The target was an AP complex sigma subunit from Mucorales: MSRSLLKLGTSSFARIYWHTTSTLLYDNSMIQFVLIVNRRGQTRFARYYTHMPDDCSAFELSIAQQCLVRKPGEALFLEIDTQTIVYRVYGPLYFIVGCDQGENVFAILELIQYCVELLDRYFEKVTELDLMCGLERVTILFDEVISGGHIVETDRERALAALAEL

The starting design was a 77-residue minibinder: PQKIIVDPDNEEELRRQLRKAIKELRKLKEKVKKGEKVDAHVYIRLPGGEMLIVLDGGPGEDDVDFVIDVVEQILNQ

Here is the predicted structure of the unmutated complex.
């Protein structure tokens, strides 16, 4: 019997595949943080790859509030200070990525989709509770995909294999 | 699957075809609103690469809205 009768929203039914004419897409990505929050703005996962804020909780709340108040049809990214914030909603969860200005927003949207697909594969349709109870597994998965702010693993099976060794 | 193709020769055609794609996506959204199941592919060739968007598996209105938002972001660049 499937444990995913009530799945995270319907975003998995709209998949994006971006193919650049440049072979340097992954080498050029500079990701500053990944953040997953719920619809109330509560942090469920946070990973900082470059500079950590002086007050992570205040920073995360500020970013979350700016994403949460946006209306349907508004841009899928925000410019905040020196960063571009790209987000996508999957059911009750907001997946938020902070990156350098000038990064390709569509590539970051594809990255978010890839990460959600990995989480869905590992947890058999990831839920908010899975993030809360399996935080160390989520951290390992993101660290396989992103290292030092750069995307380093795009092979789904290799990324998931790291979790099987635990 | 319904195919929505954006493959322009120049920037003027890119904008025109993107607007047309948005109209087709809004029609698709109306079909979903009426309870119809839809299956669509959106292909977009851009100067820096190409994008394929796949709508399948029982998309809802919010899935179509997300695709419209993506295409609108491309149009407004």
């Amino acid at each position: 019997m499937s444990r995913s009768l009530l799945k995270l929203g319907t975003s998995s039914f709209a998949r994006i595949y971006w193919h650049t004419t440049s072979t340097l897409l992954y080498d050029n990505s500079m990701i500053q943080f990944v953040l997953i929050v719920n619809r109330r703005g509560q942090t469920r996962f946070a990973r900082y790859y470059t500079h950590m804020p002086d007050d992570c909780s205040a920073f995360e709340l500020s970013i979350a509030q700016q994403c949460l108040v946006r209306k349907p049809g508004e841009a899928l990214f925000l410019e905040i200070d020196t960063q571009t914030i790209v987000y996508r909603v999957y059911g009750p969860l907001y997946f938020i990525v902070g990156c350098d200005q000038g990064e390709n927003v569509f590539a970051i949207l594809e990255l978010i989709q890839y990460c959600v697909e990995l989480l869905d594969r590992y947890f058999e349709k990831v839920t908010e509770l899975d993030l809360m109870c399996g935080l160390e597994r989520v951290t390992i998965l993101f660290d396989e995909v992103i290292s030092g702010g750069h995307i380093v693993e795009t092979d789904r099976e290799r990324a998931l294999a790291a979790l099987a060794e635990l | 699957p319904q195919k929505i193709i954006v493959d322009p020769d120049n920037e003027e055609e890119l904008r025109r075809q993107l607007r047309k794609a948005i109209k087709e996506l809004r029609k698709l959204k109306e079909k979903v609103k009426k309870g119809e199941k839809v299956d669509a592919h959106v292909y977009i060739r851009l100067p820096g690469g190409e994008m394929l968007i796949v709508l399948d598996g029982g998309p809802g209105e919010d899935d179509v809205d997300f695709v419209i938002d993506v295409v609108e972001q491309i149009l407004n660049q």

The site combined a target strand with a neighboring hydrophobic patch. The binder's third strand and flanking loops, from Gly48 to Asp56, formed backbone hydrogen bonds along the target from Phe13 to Thr21. Its second helix lay against target residues including Ile16, Leu76 and Phe106.

All structures and outcomes here came from computation, not from experiment. Each variant added one substitution to the best design so far and was compared with it.

## Variant 1: F66W

The predicted effect of F66W on affinity was severely detrimental. Binder Phe66, in the second helix, had nestled against target Ile16, Leu76 and Arg88, but the tryptophan variant could not be placed reliably. The larger indole may have overfilled a space suited to a phenyl ring.

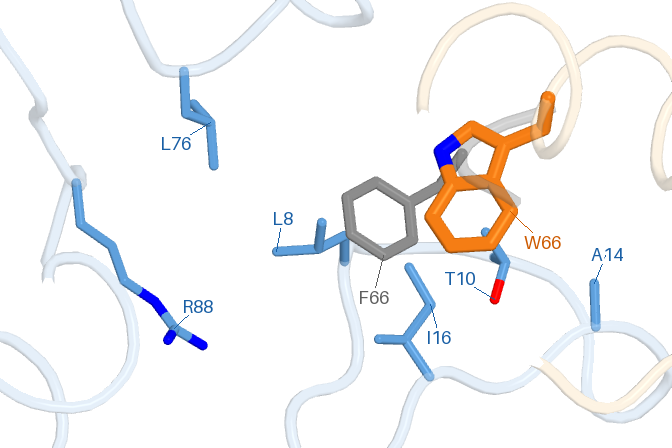
F66W near target Ile16, Leu76 and Arg88, with the old side chain gray, the new one orange and target residues blue. Only one of the repeated predictions is pictured each time, with dashes for its possible hydrogen bonds; some don't hold up in repeat predictions, and the text doesn't count them.

## Variant 2: D63T

With D63T, predicted binding came out far weaker. Asp63, in the same binder helix, had touched target Phe13, and with threonine no dependable complex emerged. Threonine removes a charge and branches close to the backbone, either of which could have unsettled this stretch.

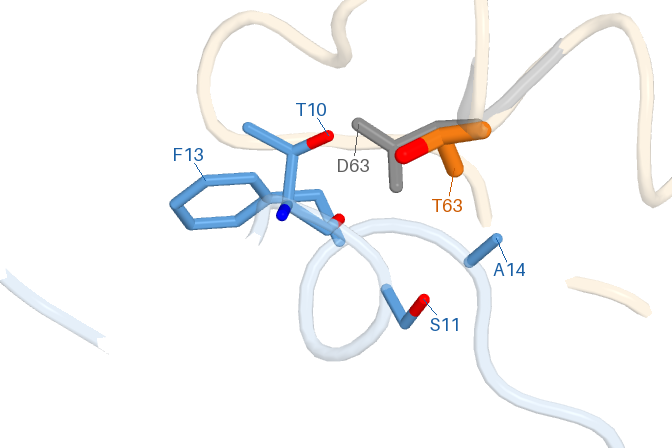
D63T beside target Phe13 and Ala14, overlaid on the earlier design's pose.

## Variant 3: Q77V

Q77V rendered the binder much less potent in the prediction. Gln77, the binder's last residue, had only grazed target Phe106, yet valine left the binding mode uncertain. So light a contact did not explain the loss.

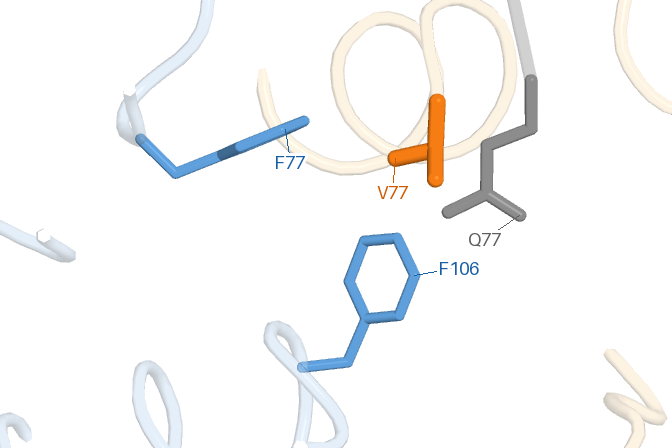
Q77V near target Phe77 and Phe106.

## Variant 4: G48L

The model suggested that G48L greatly hindered recognition of the target. The backbone of binder Gly48 had hydrogen-bonded to target Thr20 and Thr21, while the leucine variant found no convincing fit. Glycine can adopt backbone angles that strain other residues, and this loop probably needed that freedom.

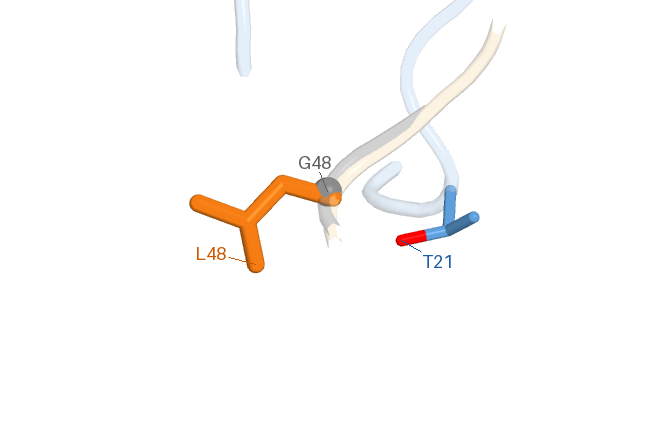
G48L next to target Thr21, superimposed on the earlier design's pose.

## Variant 5: Q73S

I'd call Q73S a predicted winner for binding. Gln73, in the binder's second helix, had rested on target Ala75 and Phe106. Serine kept those contacts, added target Phe77 and hydrogen-bonded to the backbone of target Leu76. Binder Val70 also reached target Ile16, and binder Gln77 met target Phe77. A short polar side chain seemed to let the helix settle in, and Q73S was carried forward.

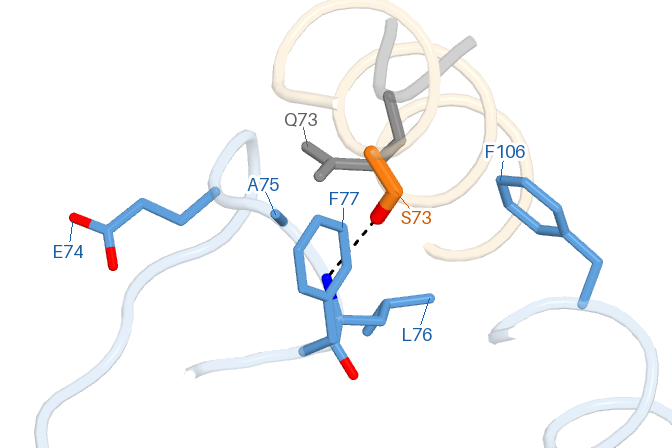
Q73S among target Ala75, Leu76, Phe77 and Phe106.

## Variant 6: V70A

Modelled engagement of the target by the V70A variant waned sharply. Binder Val70 had bridged target Ile16 and Phe106, and with alanine the complex became uncertain. Losing two methyl groups probably left a gap in this hydrophobic patch.

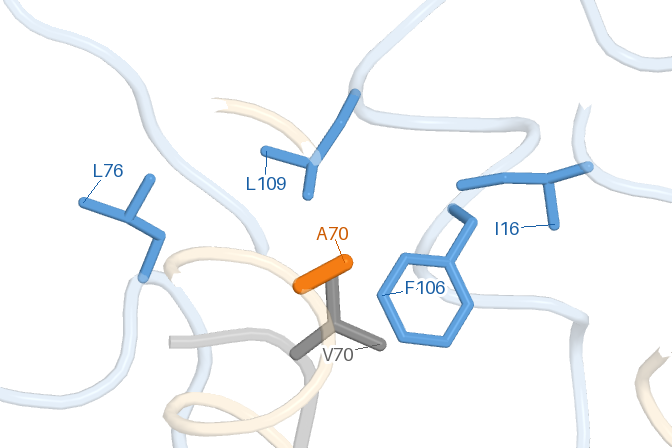
V70A facing target Ile16, Leu76, Phe106 and Leu109.

## Variant 7: S73N

For S73N, the computed effect on affinity was strongly detrimental. Binder Ser73 had bonded to the target Leu76 backbone, but asparagine gave no trustworthy arrangement. Its amide can also form hydrogen bonds, so polarity alone was apparently not enough without serine's geometry.

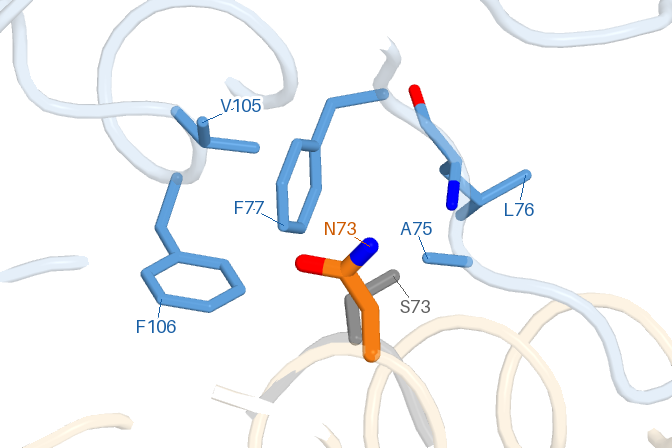
S73N near target Leu76, Phe77 and Phe106, overlaid on the earlier design's pose.

## Variant 8: D63L

With D63L, modelled binding came out far weaker than for the best design so far. Leucine might have suited target Phe13, which binder Asp63 touched, but the variant had no well-defined placement. Since threonine had also fared badly, the carboxylate may have mattered, though the contacts did not show how.

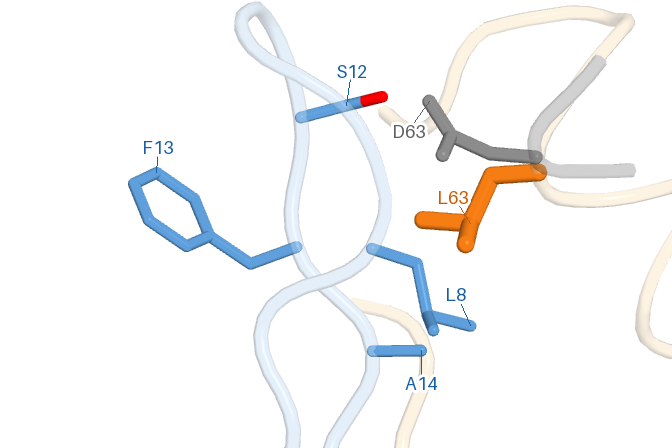
D63L alongside target Phe13 and Ala14.

## Variant 9: S73W

S73W left the binder far less potent, as modelled. Despite the aromatic company of target Phe77 and Phe106, replacing binder Ser73 with tryptophan produced no credible complex. The indole was probably too bulky, and it lacked the hydroxyl that had reached the target backbone.

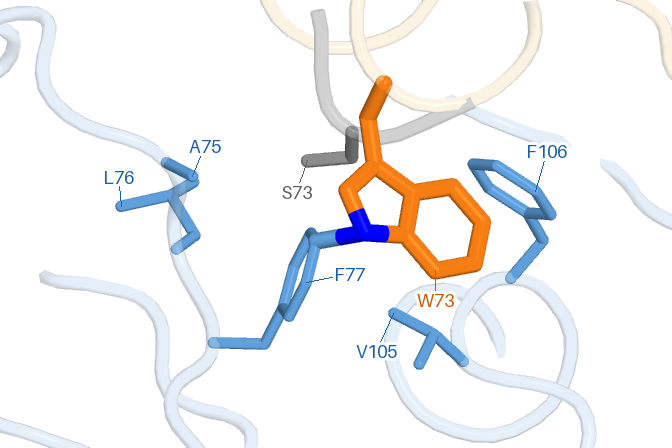
S73W by target Ala75, Phe77 and Phe106.

## Variant 10: S73A

The model suggested that S73A hindered recognition. Binder Ala73 still touched target Phe106, but lost the hydrogen bond to target Leu76 and the contacts with target Ala75 and Phe77. Binder Gln77 also parted from target Phe77. Alanine is serine without its hydroxyl, so this comparison pointed to that group, beyond small size, as serine's advantage.

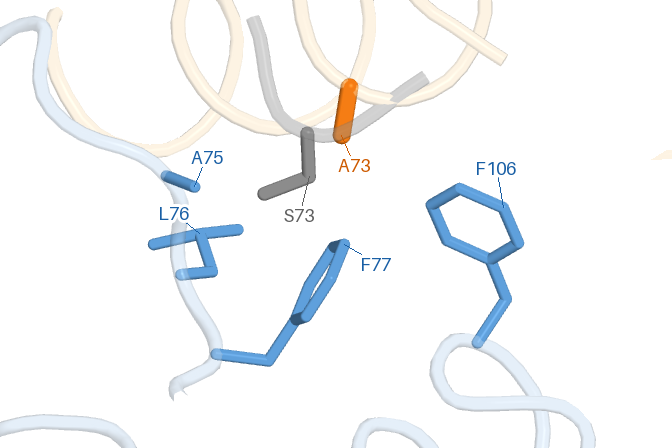
S73A with target Ala75, Leu76, Phe77 and Phe106.

## Variant 11: E50R

I'd call E50R a heavy loser for predicted binding. Glu50, in the binder's third strand, had paired with target His19 backbone to backbone, and the arginine variant could not be positioned with certainty. Arginine has the same backbone groups, so the charge reversal may have been responsible, but the contacts left this open.

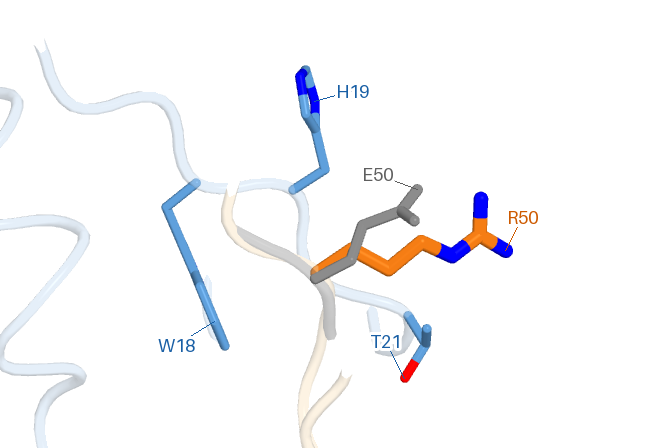
E50R near target Trp18, His19 and Thr21, superimposed on the earlier design's pose.

## Variant 12: D69G

Predicted engagement by the D69G variant intensified. Asp69, in the binder's second helix, had hydrogen-bonded to the backbone of target Gly73 and touched target Leu76, whereas glycine merely brushed that loop. Binder Ser73 lost target Ala75, but binder Leu46, Ile53 and Asp65 gained contacts with target Phe106, Ile16 and Pro72, respectively. Removing the side chain may have allowed a better overall fit, outweighing the lost bond. D69G was kept alongside Q73S.

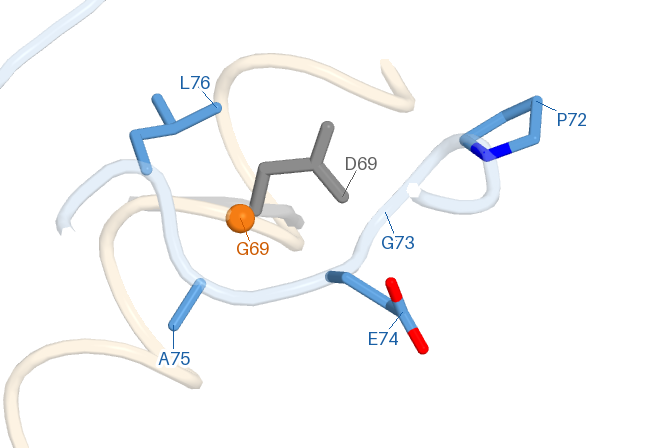
D69G against the target loop from Pro72 to Leu76.

## Variant 13: G57V

The expected effect of G57V on affinity was severely detrimental. Binder Gly57 had lain in a loop, just within reach of target Phe13, and valine yielded no reliable binding mode. A branched residue may have distorted the loop, where binder Asp56 paired with the target backbone.

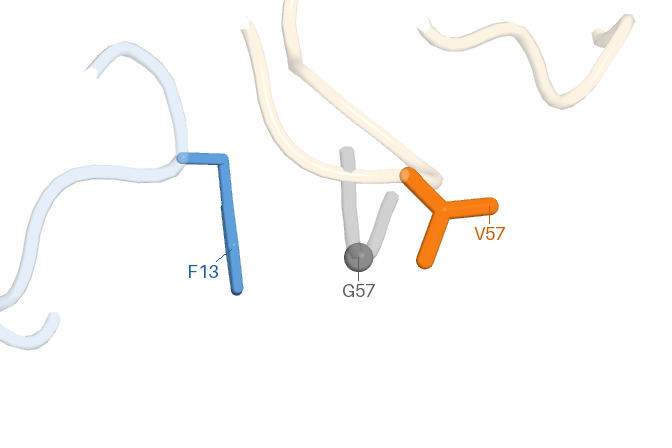
G57V beside target Phe13, overlaid on the earlier design's pose.

## Variant 14: E50Y

With E50Y, computed binding came out much weaker. Tyrosine could in principle have kept binder Glu50's backbone pairing with target His19, yet the complex was poorly defined. Both arginine and tyrosine removed a negative charge and added bulk, so the two explanations could not be separated.

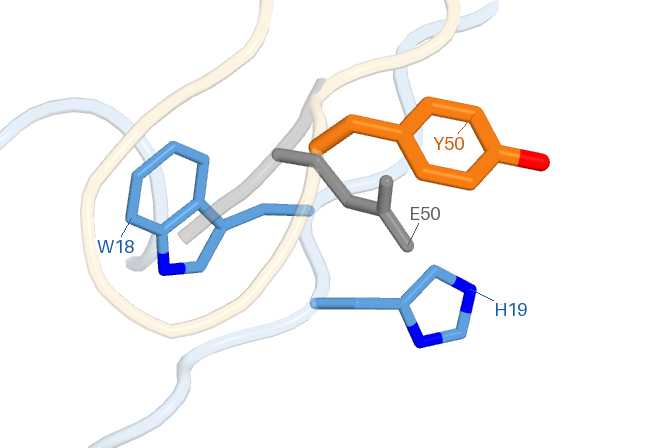
E50Y near target Trp18 and His19, superimposed on the earlier design's pose.

## Variant 15: S73K

S73K made the binder far less potent by prediction. With lysine in place of binder Ser73, no convincing complex formed. A long, charged side chain was probably a poor match for target Phe77 and Phe106, and unlikely to reproduce serine's short hydrogen bond to the target Leu76 backbone.

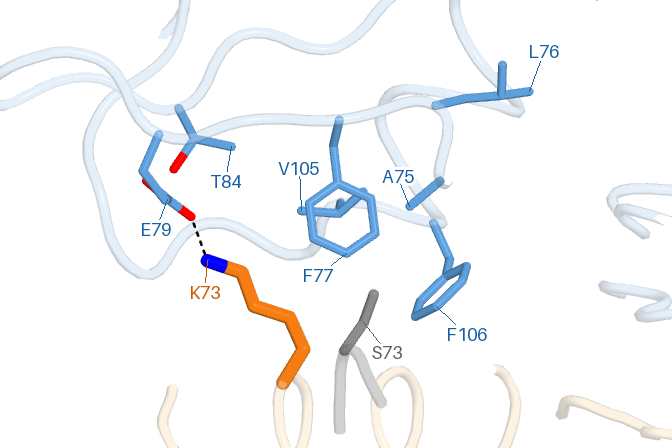
S73K among target Leu76, Phe77, Glu79 and Phe106.

## Variant 16: V70W

The model suggested that V70W greatly hindered recognition. Binder Trp70 kept target Ile16 and reached target Leu8, Ala75 and Leu76, but gave up target Phe106. New hydrogen bonds joined binder Pro47 to target Asn104 and binder Glu50 to target His19. Meanwhile, binder Met51, Asp65 and Phe66 lost target Trp18, Pro72 and Leu76, respectively. The ring apparently made its contacts at the expense of the surrounding fit. Together with V70A, this suggested a space sized for valine.

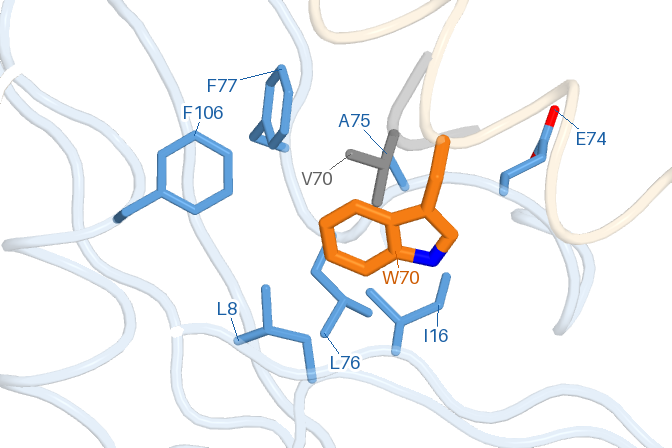
V70W amid target Leu8, Ile16, Ala75, Leu76 and Phe106.

## Variant 17: I74A

I'd call I74A a big winner for predicted binding. Ile74, late in the binder's second helix, had pressed against target Phe106, which alanine only skimmed. Binder Asn76 gained target Phe77, while binder Met51 and Ile53 lost target Ile16. Trimming the side chain may have eased crowding, and alanine favors helices, but the contacts alone did not account for so large a gain. I74A was retained.

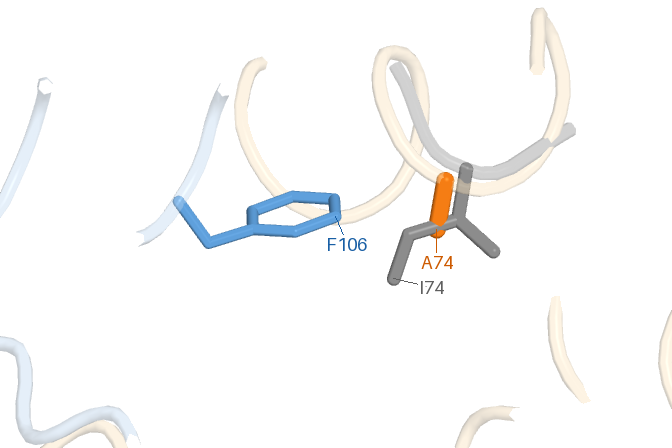
I74A opposite target Phe106.

## The resulting design

The best design overall combined Q73S, D69G and I74A. It was predicted to bind far better than the starting design, with a confidently modelled interface.

Its sequence was: PQKIIVDPDNEEELRRQLRKAIKELRKLKEKVKKGEKVDAHVYIRLPGGEMLIVLDGGPGEDDVDFVIGVVESALNQ

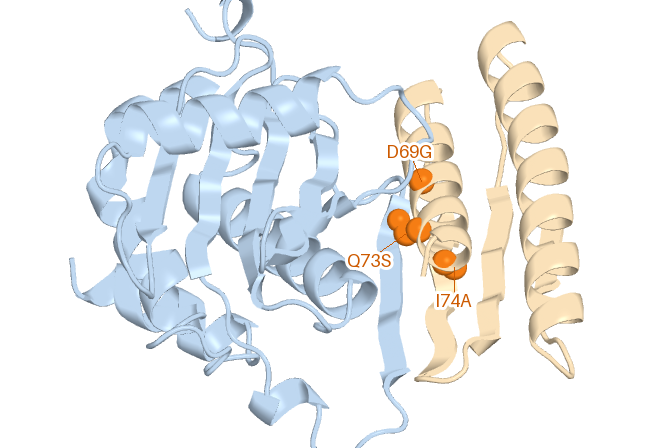
The whole final complex, with the target pale blue, the binder pale orange and side chains that differ from the start as orange spheres.

## What this target wanted

The predictions favored an intact strand pairing, with binder Gly48, Glu50, Leu52, Val54 and Asp56 bonded to the target backbone between Phe13 and Thr21. Beside it, they favored hydrophobic side chains of the right size: binder Phe66 against target Ile16, Leu76 and Arg88, and binder Val70 between target Ile16 and Phe106. Binder Leu46 and Met51 covered target Trp18 and Phe106, though neither was varied.

Elsewhere on the binder's second helix, the predictions favored small residues: glycine at 69, alanine at 74 and serine at 73, whose hydroxyl could reach the target Leu76 backbone.

They argued against tryptophan at binder positions 66, 70 and 73, against shrinking Val70, and against asparagine, lysine or alanine in place of Ser73. They also favored keeping the binder's loop glycines at 48 and 57 and, for less clear reasons, its Glu50, Asp63 and Gln77.